Q: The target is a DUF3168 domain-containing protein from Heliobacteriaceae, with this sequence: MSITELIAVLKQTAPFTYFANTFPPLAGDCAAVQLTGGGEASLKANISRPALQILIRASDPAVAEKKATDLHQALHGKRNFDVGTTHVIFCAAAQSGPLFLGLDENNRSVYSLNFTLITEEA

The starting binder is a nanobody, numbered sequentially like the target: EVQLVESGGGLVQPGGSLRLSCTASGMIFSILTMGWYRQAPGNQRELAATIAKSGKTYYADSVKGRFTISRDKNTVYLQMNSLKPEDTAVYYCHLNLFSRSYGLPFYWGQGTQVTVSS

Backbone model:
Amino acid sequence: MSITELIAVLKQTAPFTYFANTFPPLAGDCAAVQLTGGGEASLKANISRPALQILIRASDPAVAEKKATDLHQALHGKRNFDVGTTHVIFCAAAQSGPLFLGLDENNRSVYSLNFTLITEEA
Amino acid sequence: EVQLVESGGGLVQPGGSLRLSCTASGMIFSILTMGWYRQAPGNQRELAATIAKSGKTYYADSVKGRFTISRDKNTVYLQMNSLKPEDTAVYYCHLNLFSRSYGLPFYWGQGTQVTVSS
Repeated sequence: MSITELIAVLKQTAPFTYFANTFPPLAGDCAAVQLTGGGEASLKANISRPALQILIRASDPAVAEKKATDLHQALHGKRNFDVGTTHVIFCAAAQSGPLFLGLDENNRSVYSLNFTLITEEA
Repeated sequence: EVQLVESGGGLVQPGGSLRLSCTASGMIFSILTMGWYRQAPGNQRELAATIAKSGKTYYADSVKGRFTISRDKNTVYLQMNSLKPEDTAVYYCHLNLFSRSYGLPFYWGQGTQVTVSS
């Protein structure tokens, strides 16, 4: 699966501004999405175990916390959905809730969401 | 792979001081944040202090003015002064990497016990 296809799914799950890999310096309230550890683990099974990190940034602390909580609840335990041609068997959060990371350079609240995915290519 | 080695915990009387340290080793490309989170029995893990790549710090209200976080390369320190019984918890080092790497985008230490008791 590509990060662009995943962002499309995230937008449908929780409307917000999503960017791949990094925060743009001039963007307002937004999320940054990163896939790591992904790729083909076995040609025989076509099973992969990518790690997903979503960073949520917002100037209003309540907005940041609510968006992070809503995404956490929507993604944790989600099963049997597609991202492009990739089938996601299972999505599990690495923590019981969003992790507050503190403030950025412009005093915006930052939360980290971390998930492990189990994926299969069709 | 990244490994975190924590030290500096222990038993101290109220009003005392402790200094925690955590060293990250292995293949590290970019650190977004390092920090200390704490968990008392029966409670959720909560932020105590974080330091961003830029050096910007953040403190929970409950520790502000008493705790100081600092960083030297891949080592993060937490100087804890004027310790209170409510500071008693397991303190966990956290490393957040927001870059492409051969590992997880985050790491937790094993935790170090801090006990403040008369």

A: Every structure and binding effect here is a computed prediction, not a measurement.

Q: What do phenylalanine in place of the binder's Leu32, in CDR1, and arginine in place of Lys56, in CDR2, do?

A: They are predicted to improve binding, and both carry forward. Leu32 touches target Leu55; the larger ring also reaches Phe23, Leu101 and Val110, plausibly covering more hydrophobic surface. Arg56 keeps lysine's hydrogen bond to target Asn107 and trades packing on Leu103 and Asp104 for a bond to Asp104's backbone. Neither swap can be credited alone.

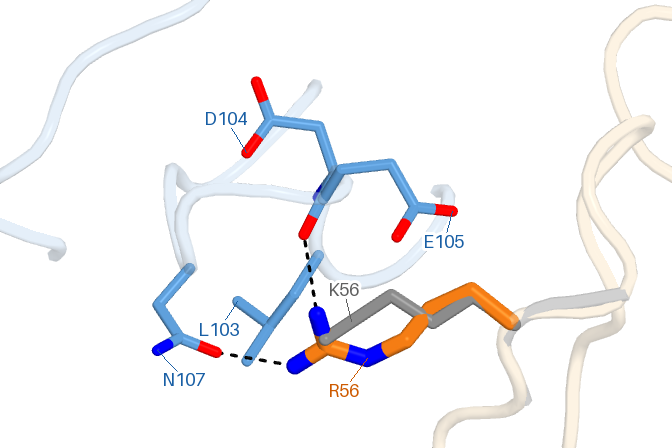
Arginine in place of Lys56 near target Asp104 and Asn107, with the old side chain gray, the new orange and target residues blue. Only one of the repeated predictions is pictured each time, with dashes for its possible hydrogen bonds; a bond that most other predictions lack is treated as absent in the text.

Q: How about isoleucine in place of Phe32, with tyrosine in place of Arg56?

A: A large predicted loss, with no reliable pose. The pair removes both the ring on the hydrophobic patch and the arginine bonding to target Asp104 and Asn107, so either could be responsible.

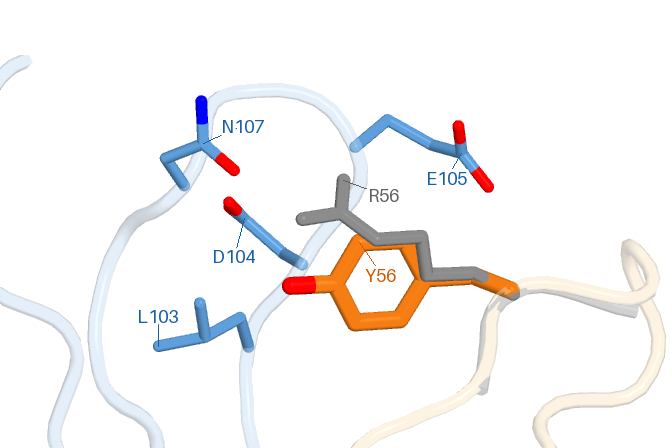
Tyrosine in place of Arg56, overlaid on the earlier pose near target Asp104 and Asn107.

Q: And leucine in place of Tyr58, in CDR2?

A: The calculation strongly disfavors it and finds no convincing complex. Tyr58 lies against target Phe100, Gly102 and Leu103. Leucine is hydrophobic too, but probably cannot match a flat ring's coverage.

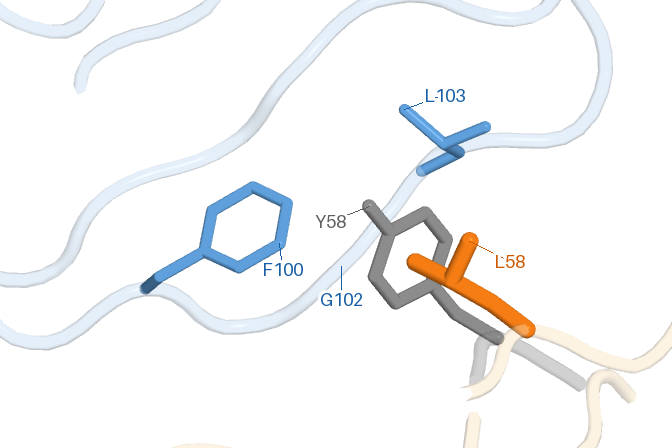
Leucine in place of Tyr58, beside target Phe100, Gly102 and Leu103.

Q: What about glutamate in place of Thr33, in CDR1, and arginine in place of Ser54, in CDR2?

A: Binding is predicted to weaken sharply, leaving the pose uncertain. Thr33 grazes target Leu101, and Ser54 hydrogen-bonds to target Glu105. A charge beside leucine may be costly, or arginine may be too long for serine's spot.

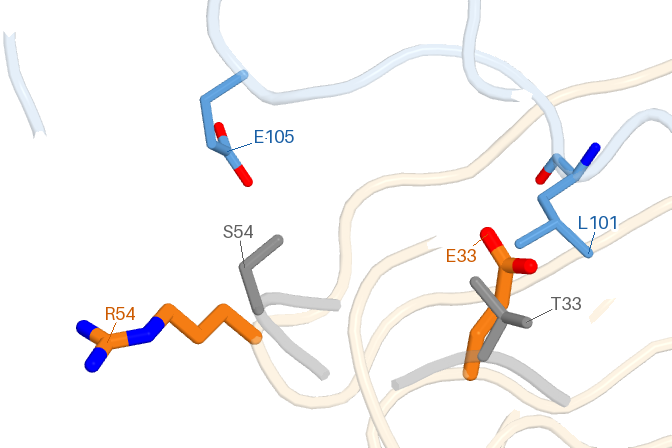
Glutamate in place of Thr33 and arginine in place of Ser54, overlaid on the earlier pose near target Leu101 and Glu105.

Q: What does tyrosine in place of Arg56 do alone?

A: It is predicted to impair binding severely, even with Phe32 retained. No dependable pose emerges. A rigid, neutral ring presumably cannot reproduce arginine's bonds to target Asp104 and Asn107 on this acidic stretch.

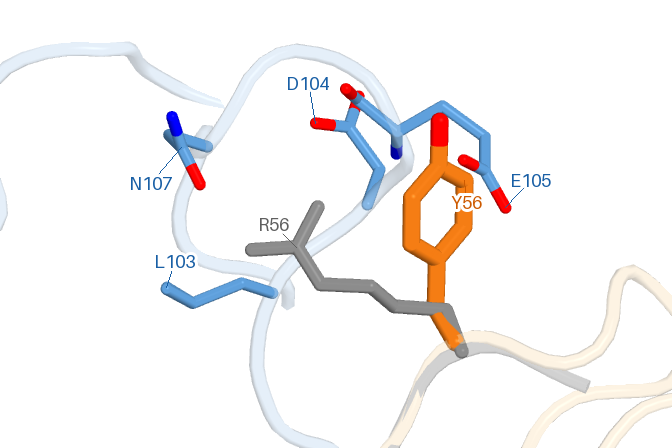
Tyrosine in place of Arg56, overlaid on the earlier pose beside target Leu103, Asp104, Glu105 and Asn107.

Q: How does alanine in place of Pro105, in CDR3, fare?

A: It is heavily disfavored by the calculation, with no clear binding arrangement. Proline rests on target Ala51 and Gln53 and restricts its own backbone, so alanine may sacrifice both packing and loop shape.

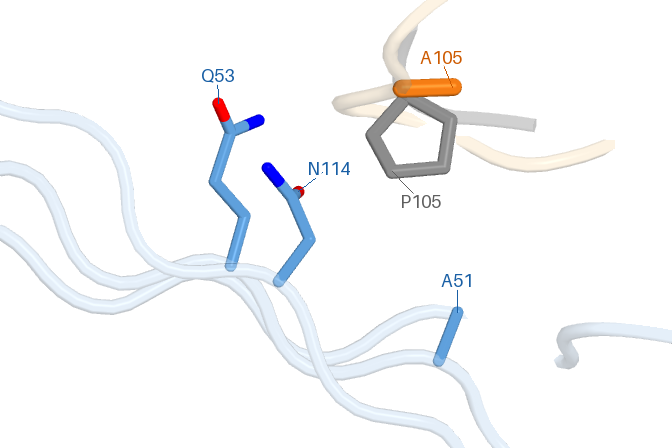
Alanine in place of Pro105, overlaid on the earlier pose near target Ala51 and Gln53.

Q: And aspartate in place of Pro105?

A: This is a large predicted loss, again without a trustworthy pose. Aspartate could in principle hydrogen-bond to target Gln53, but the two swaps here suggest that proline's ring is what matters.

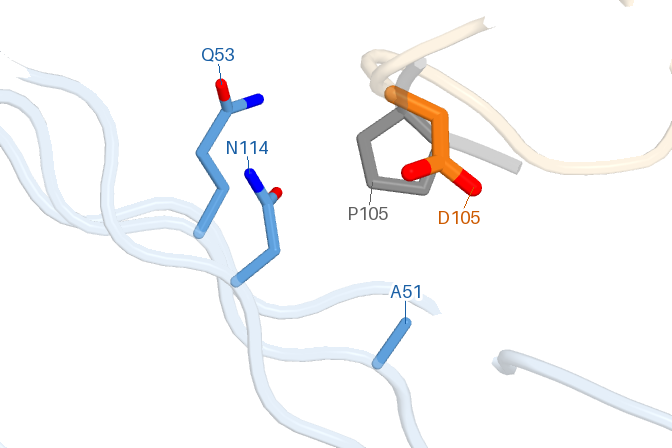
Aspartate in place of Pro105, overlaid on the earlier pose near target Ala51 and Gln53.

Q: What happens with alanine in place of Thr50, in CDR2?

A: Binding is predicted to weaken greatly, and the binder has no well-defined placement. Thr50 packs against target Leu101 and hydrogen-bonds to its backbone. Alanine has no hydroxyl and less bulk, probably compromising both roles.

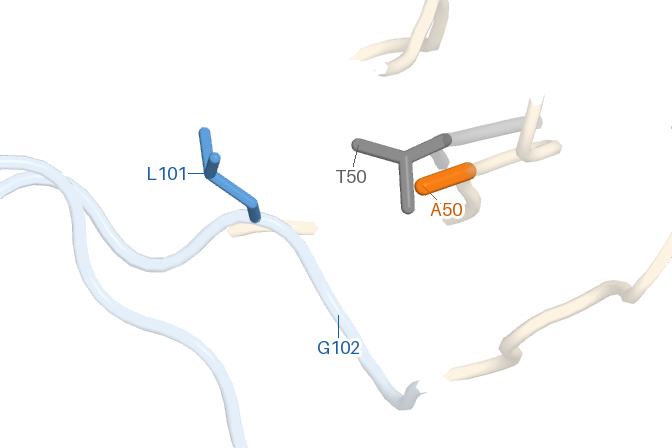
Alanine in place of Thr50, beside target Leu101 and Gly102.

Q: What of methionine in place of Tyr58, with histidine in place of Arg100, in CDR3?

A: The calculation strongly disfavors the pair and yields no reliable complex. Binder Arg100 only brushes target Thr36, so losing the ring at 58 is the likelier cause, though this variant cannot separate them.

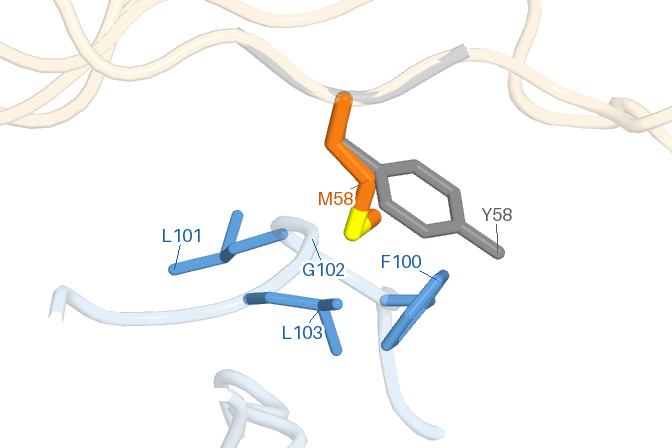
Methionine in place of Tyr58, overlaid on the earlier pose near target Phe100, Gly102 and Leu103.

Q: And methionine in place of Thr50, with threonine in place of Arg56?

A: Together they are predicted to impair binding badly, with the pose unresolved. Methionine lacks the hydroxyl that bonds to target Leu101, and threonine is probably too short to bridge Asp104 and Asn107.

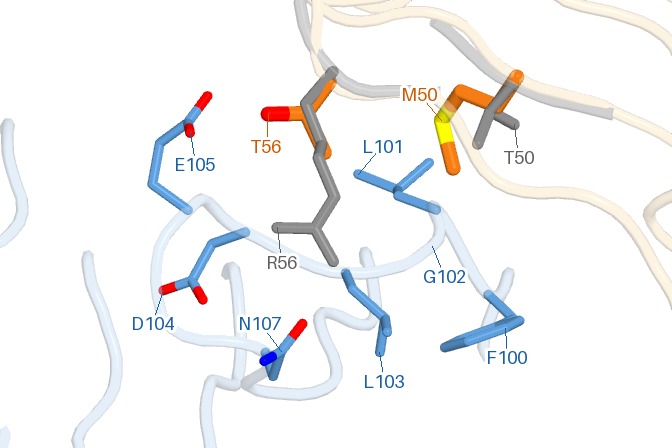
Methionine in place of Thr50 and threonine in place of Arg56, overlaid on the earlier pose near target Leu101, Asp104 and Asn107.

Q: What does phenylalanine in place of Tyr58 do?

A: Predicted binding is essentially unchanged, and tyrosine stays. The ring still covers target Phe100, Gly102 and Leu103, although binder Phe98 loses touch with target Val33. The hydroxyl at 58 appears dispensable.

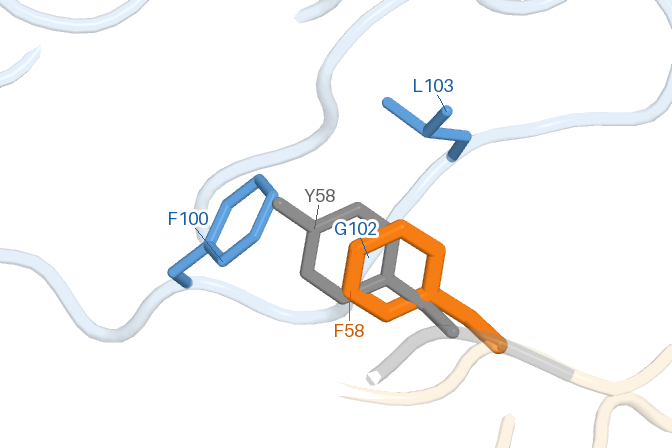
Phenylalanine in place of Tyr58, beside target Phe100, Gly102 and Leu103.

Q: How about glycine in place of Ser99 and phenylalanine in place of Tyr102, both in CDR3?

A: A predicted gain, making this the best design so far. Ser99 hardly contacts target Gln34, whereas Gly99 hydrogen-bonds to it through the backbone, perhaps helped by glycine's flexibility. Neither ring at binder position 102 steadily touches the target, but an indirect contribution remains possible.

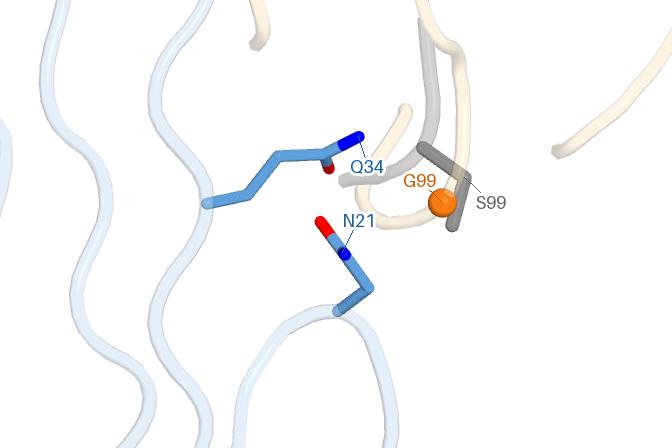
Glycine in place of Ser99, near target Asn21 and Gln34.

Q: And glutamine in place of Arg100?

A: It is predicted to strengthen binding and is kept. Both residues make the same backbone hydrogen bond to target Gln34, so the contacts do not explain the gain.

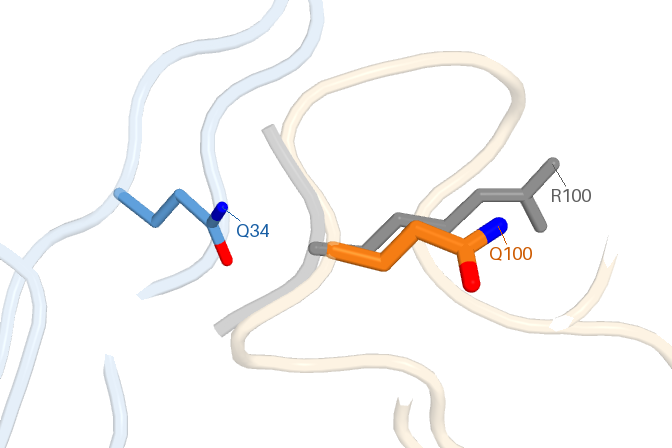
Glutamine in place of Arg100, beside target Gln34.

Q: What about serine in place of Phe98, in CDR3, with asparagine in place of Gly99?

A: The pair is predicted to weaken binding. Phe98 spans target Asn21, Ala32, Val33, Gln34, Gln53 and Leu55, while serine just grazes Gln34. Asn99 keeps the backbone bond to Gln34 and binder Leu97 adds another, so the missing ring seems the likelier cause.

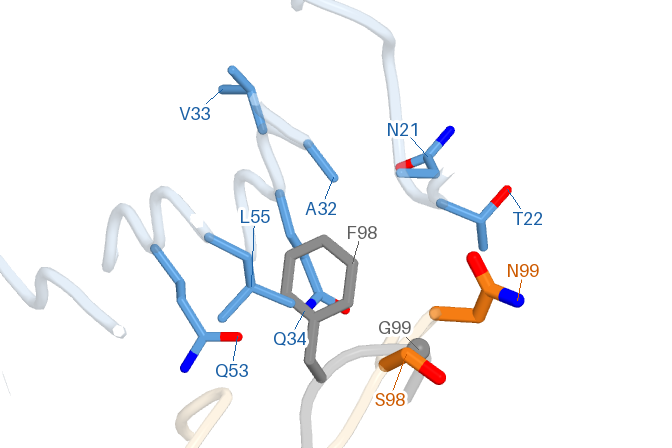
Serine in place of Phe98 and asparagine in place of Gly99, near target Ala32, Val33, Gln34 and Leu55.

Q: How do aspartate in place of Tyr58 and lysine in place of Gln100 fare?

A: They bring a large predicted loss and no credible pose. Gln100 bonds to target Gln34 through its backbone, which lysine could also do. More suspect is aspartate, which puts a charge against target Phe100 and Leu103.

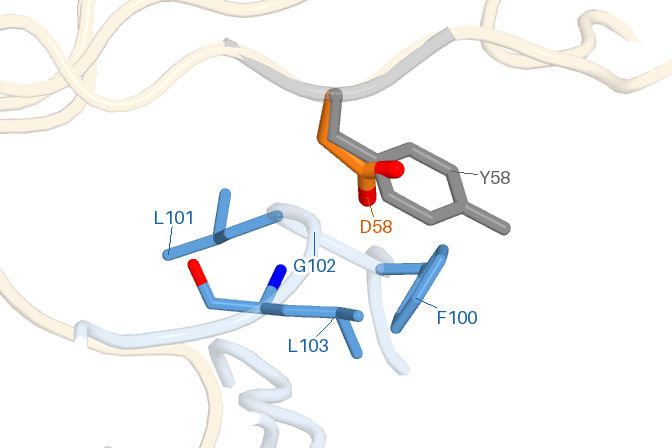
Aspartate in place of Tyr58, overlaid on the earlier pose near target Phe100, Gly102 and Leu103.

Q: And leucine in place of Thr33, with glutamine in place of Arg56?

A: This variant is strongly disfavored by the calculation, and its pose is uncertain. Arg56 now packs on target Asp104 and Glu105 and bonds to their backbones and Asn107. Shorter, neutral glutamine may not manage that, or leucine may crowd target Leu101.

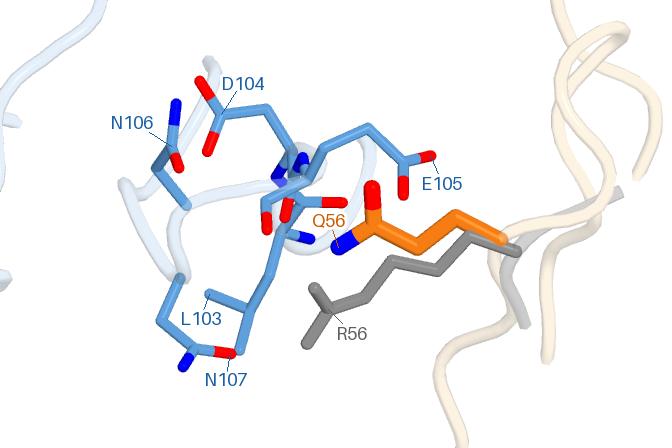
Glutamine in place of Arg56, overlaid on the earlier pose near target Asp104, Glu105 and Asn107.

Q: What does serine in place of Phe106, in CDR3, do?

A: Predicted binding stays about level, and the swap is not adopted. Phe106 rests on target Ala94 and Asn114, while serine only skims Asn114. That packing apparently contributes little.

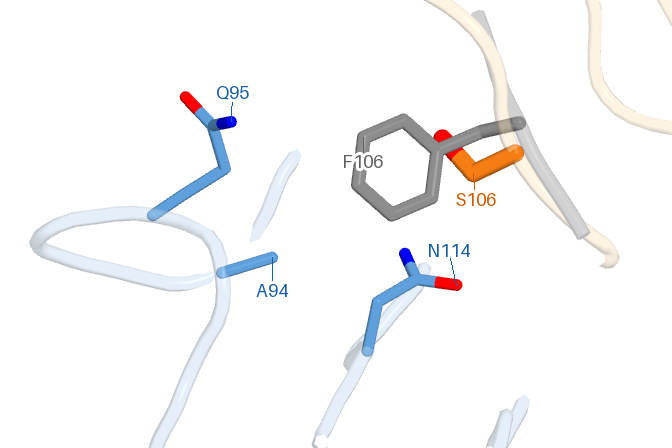
Serine in place of Phe106, near target Ala94 and Asn114.

Q: What of histidine in place of Pro105, with leucine in place of Phe106?

A: They are predicted to impair binding greatly. Histidine loses target Ala51 and scarcely meets Gln53, while leucine shifts to target Leu99. Binder His94 loses its packing on that leucine, and binder Asn96 its hydrogen bond to Gln53. Since position 106 tolerates serine, losing proline probably drives the disruption.

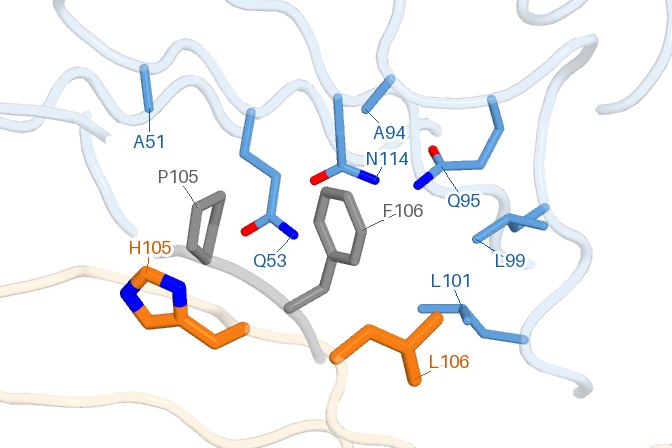
Histidine in place of Pro105 and leucine in place of Phe106, near target Ala51, Gln53, Leu99 and Asn114.

Q: And isoleucine in place of Phe32, with asparagine in place of Gln100?

A: Binding is predicted to weaken sharply. Isoleucine keeps target Leu55 but loses Leu101 and Val110, and Asn100 gives up the bond to target Gln34, merely brushing Thr36. Binder Thr50 and Phe98 also lose some packing, and new contacts from binder Asn96, Leu97 and Phe98 apparently do not compensate. Either swap may contribute.

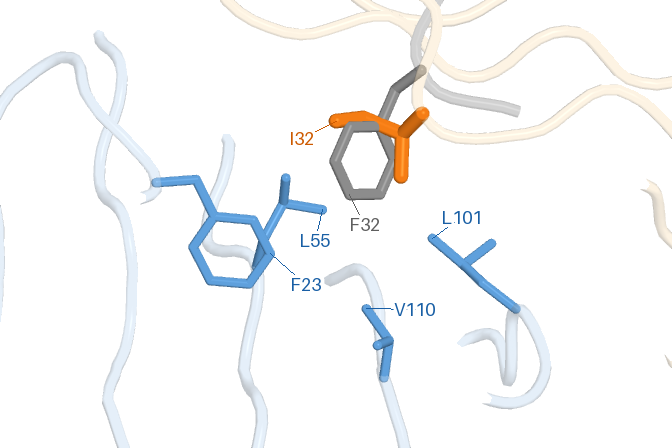
Isoleucine in place of Phe32, near target Phe23, Leu55, Leu101 and Val110.

Q: Which design is best overall?

A: The one carrying Phe32, Arg56, Gly99, Gln100 and Phe102, a large predicted gain over the start with a confidently modelled interface: EVQLVESGGGLVQPGGSLRLSCTASGMIFSIFTMGWYRQAPGNQRELAATIAKSGRTYYADSVKGRFTISRDKNTVYLQMNSLKPEDTAVYYCHLNLFGQSFGLPFYWGQGTQVTVSS

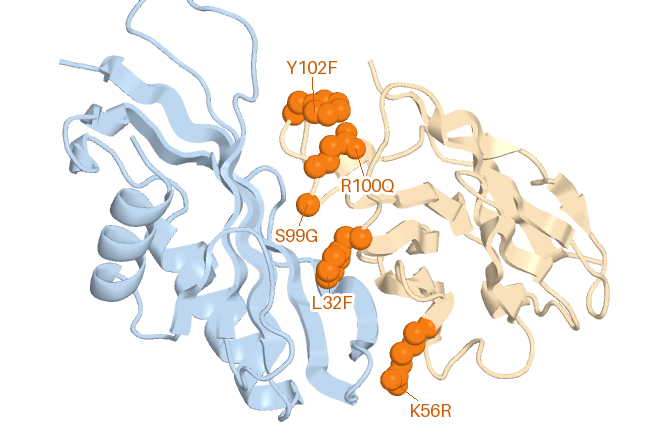
The final complex, with the target pale blue, the binder pale orange and side chains that differ from the start as orange spheres.

Q: What does this target want from a binder?

A: The predictions favor close coverage of the target strand from Leu99 to Asp104. The binder supplies an aromatic ring at 58, a small hydroxyl-bearing threonine at 50, and a long, positive arginine at 56 reaching toward target Asn107. Its framework residues Tyr37, Leu47 and Trp108 also pack on that strand, though they are untested.

Around target Leu55, the predictions favor phenylalanine at binder positions 32 and 98, with the evidence coming from paired swaps. In CDR3 they favor proline at 105, and Gly99 and Gln100 bonding through their backbones to target Gln34. Binder position 106 and the hydroxyl at 58 look forgiving.

The changes to avoid, by these predictions, are removing the rings at 32, 58 or 98, putting a neutral residue at 56, and replacing Thr50 or Pro105.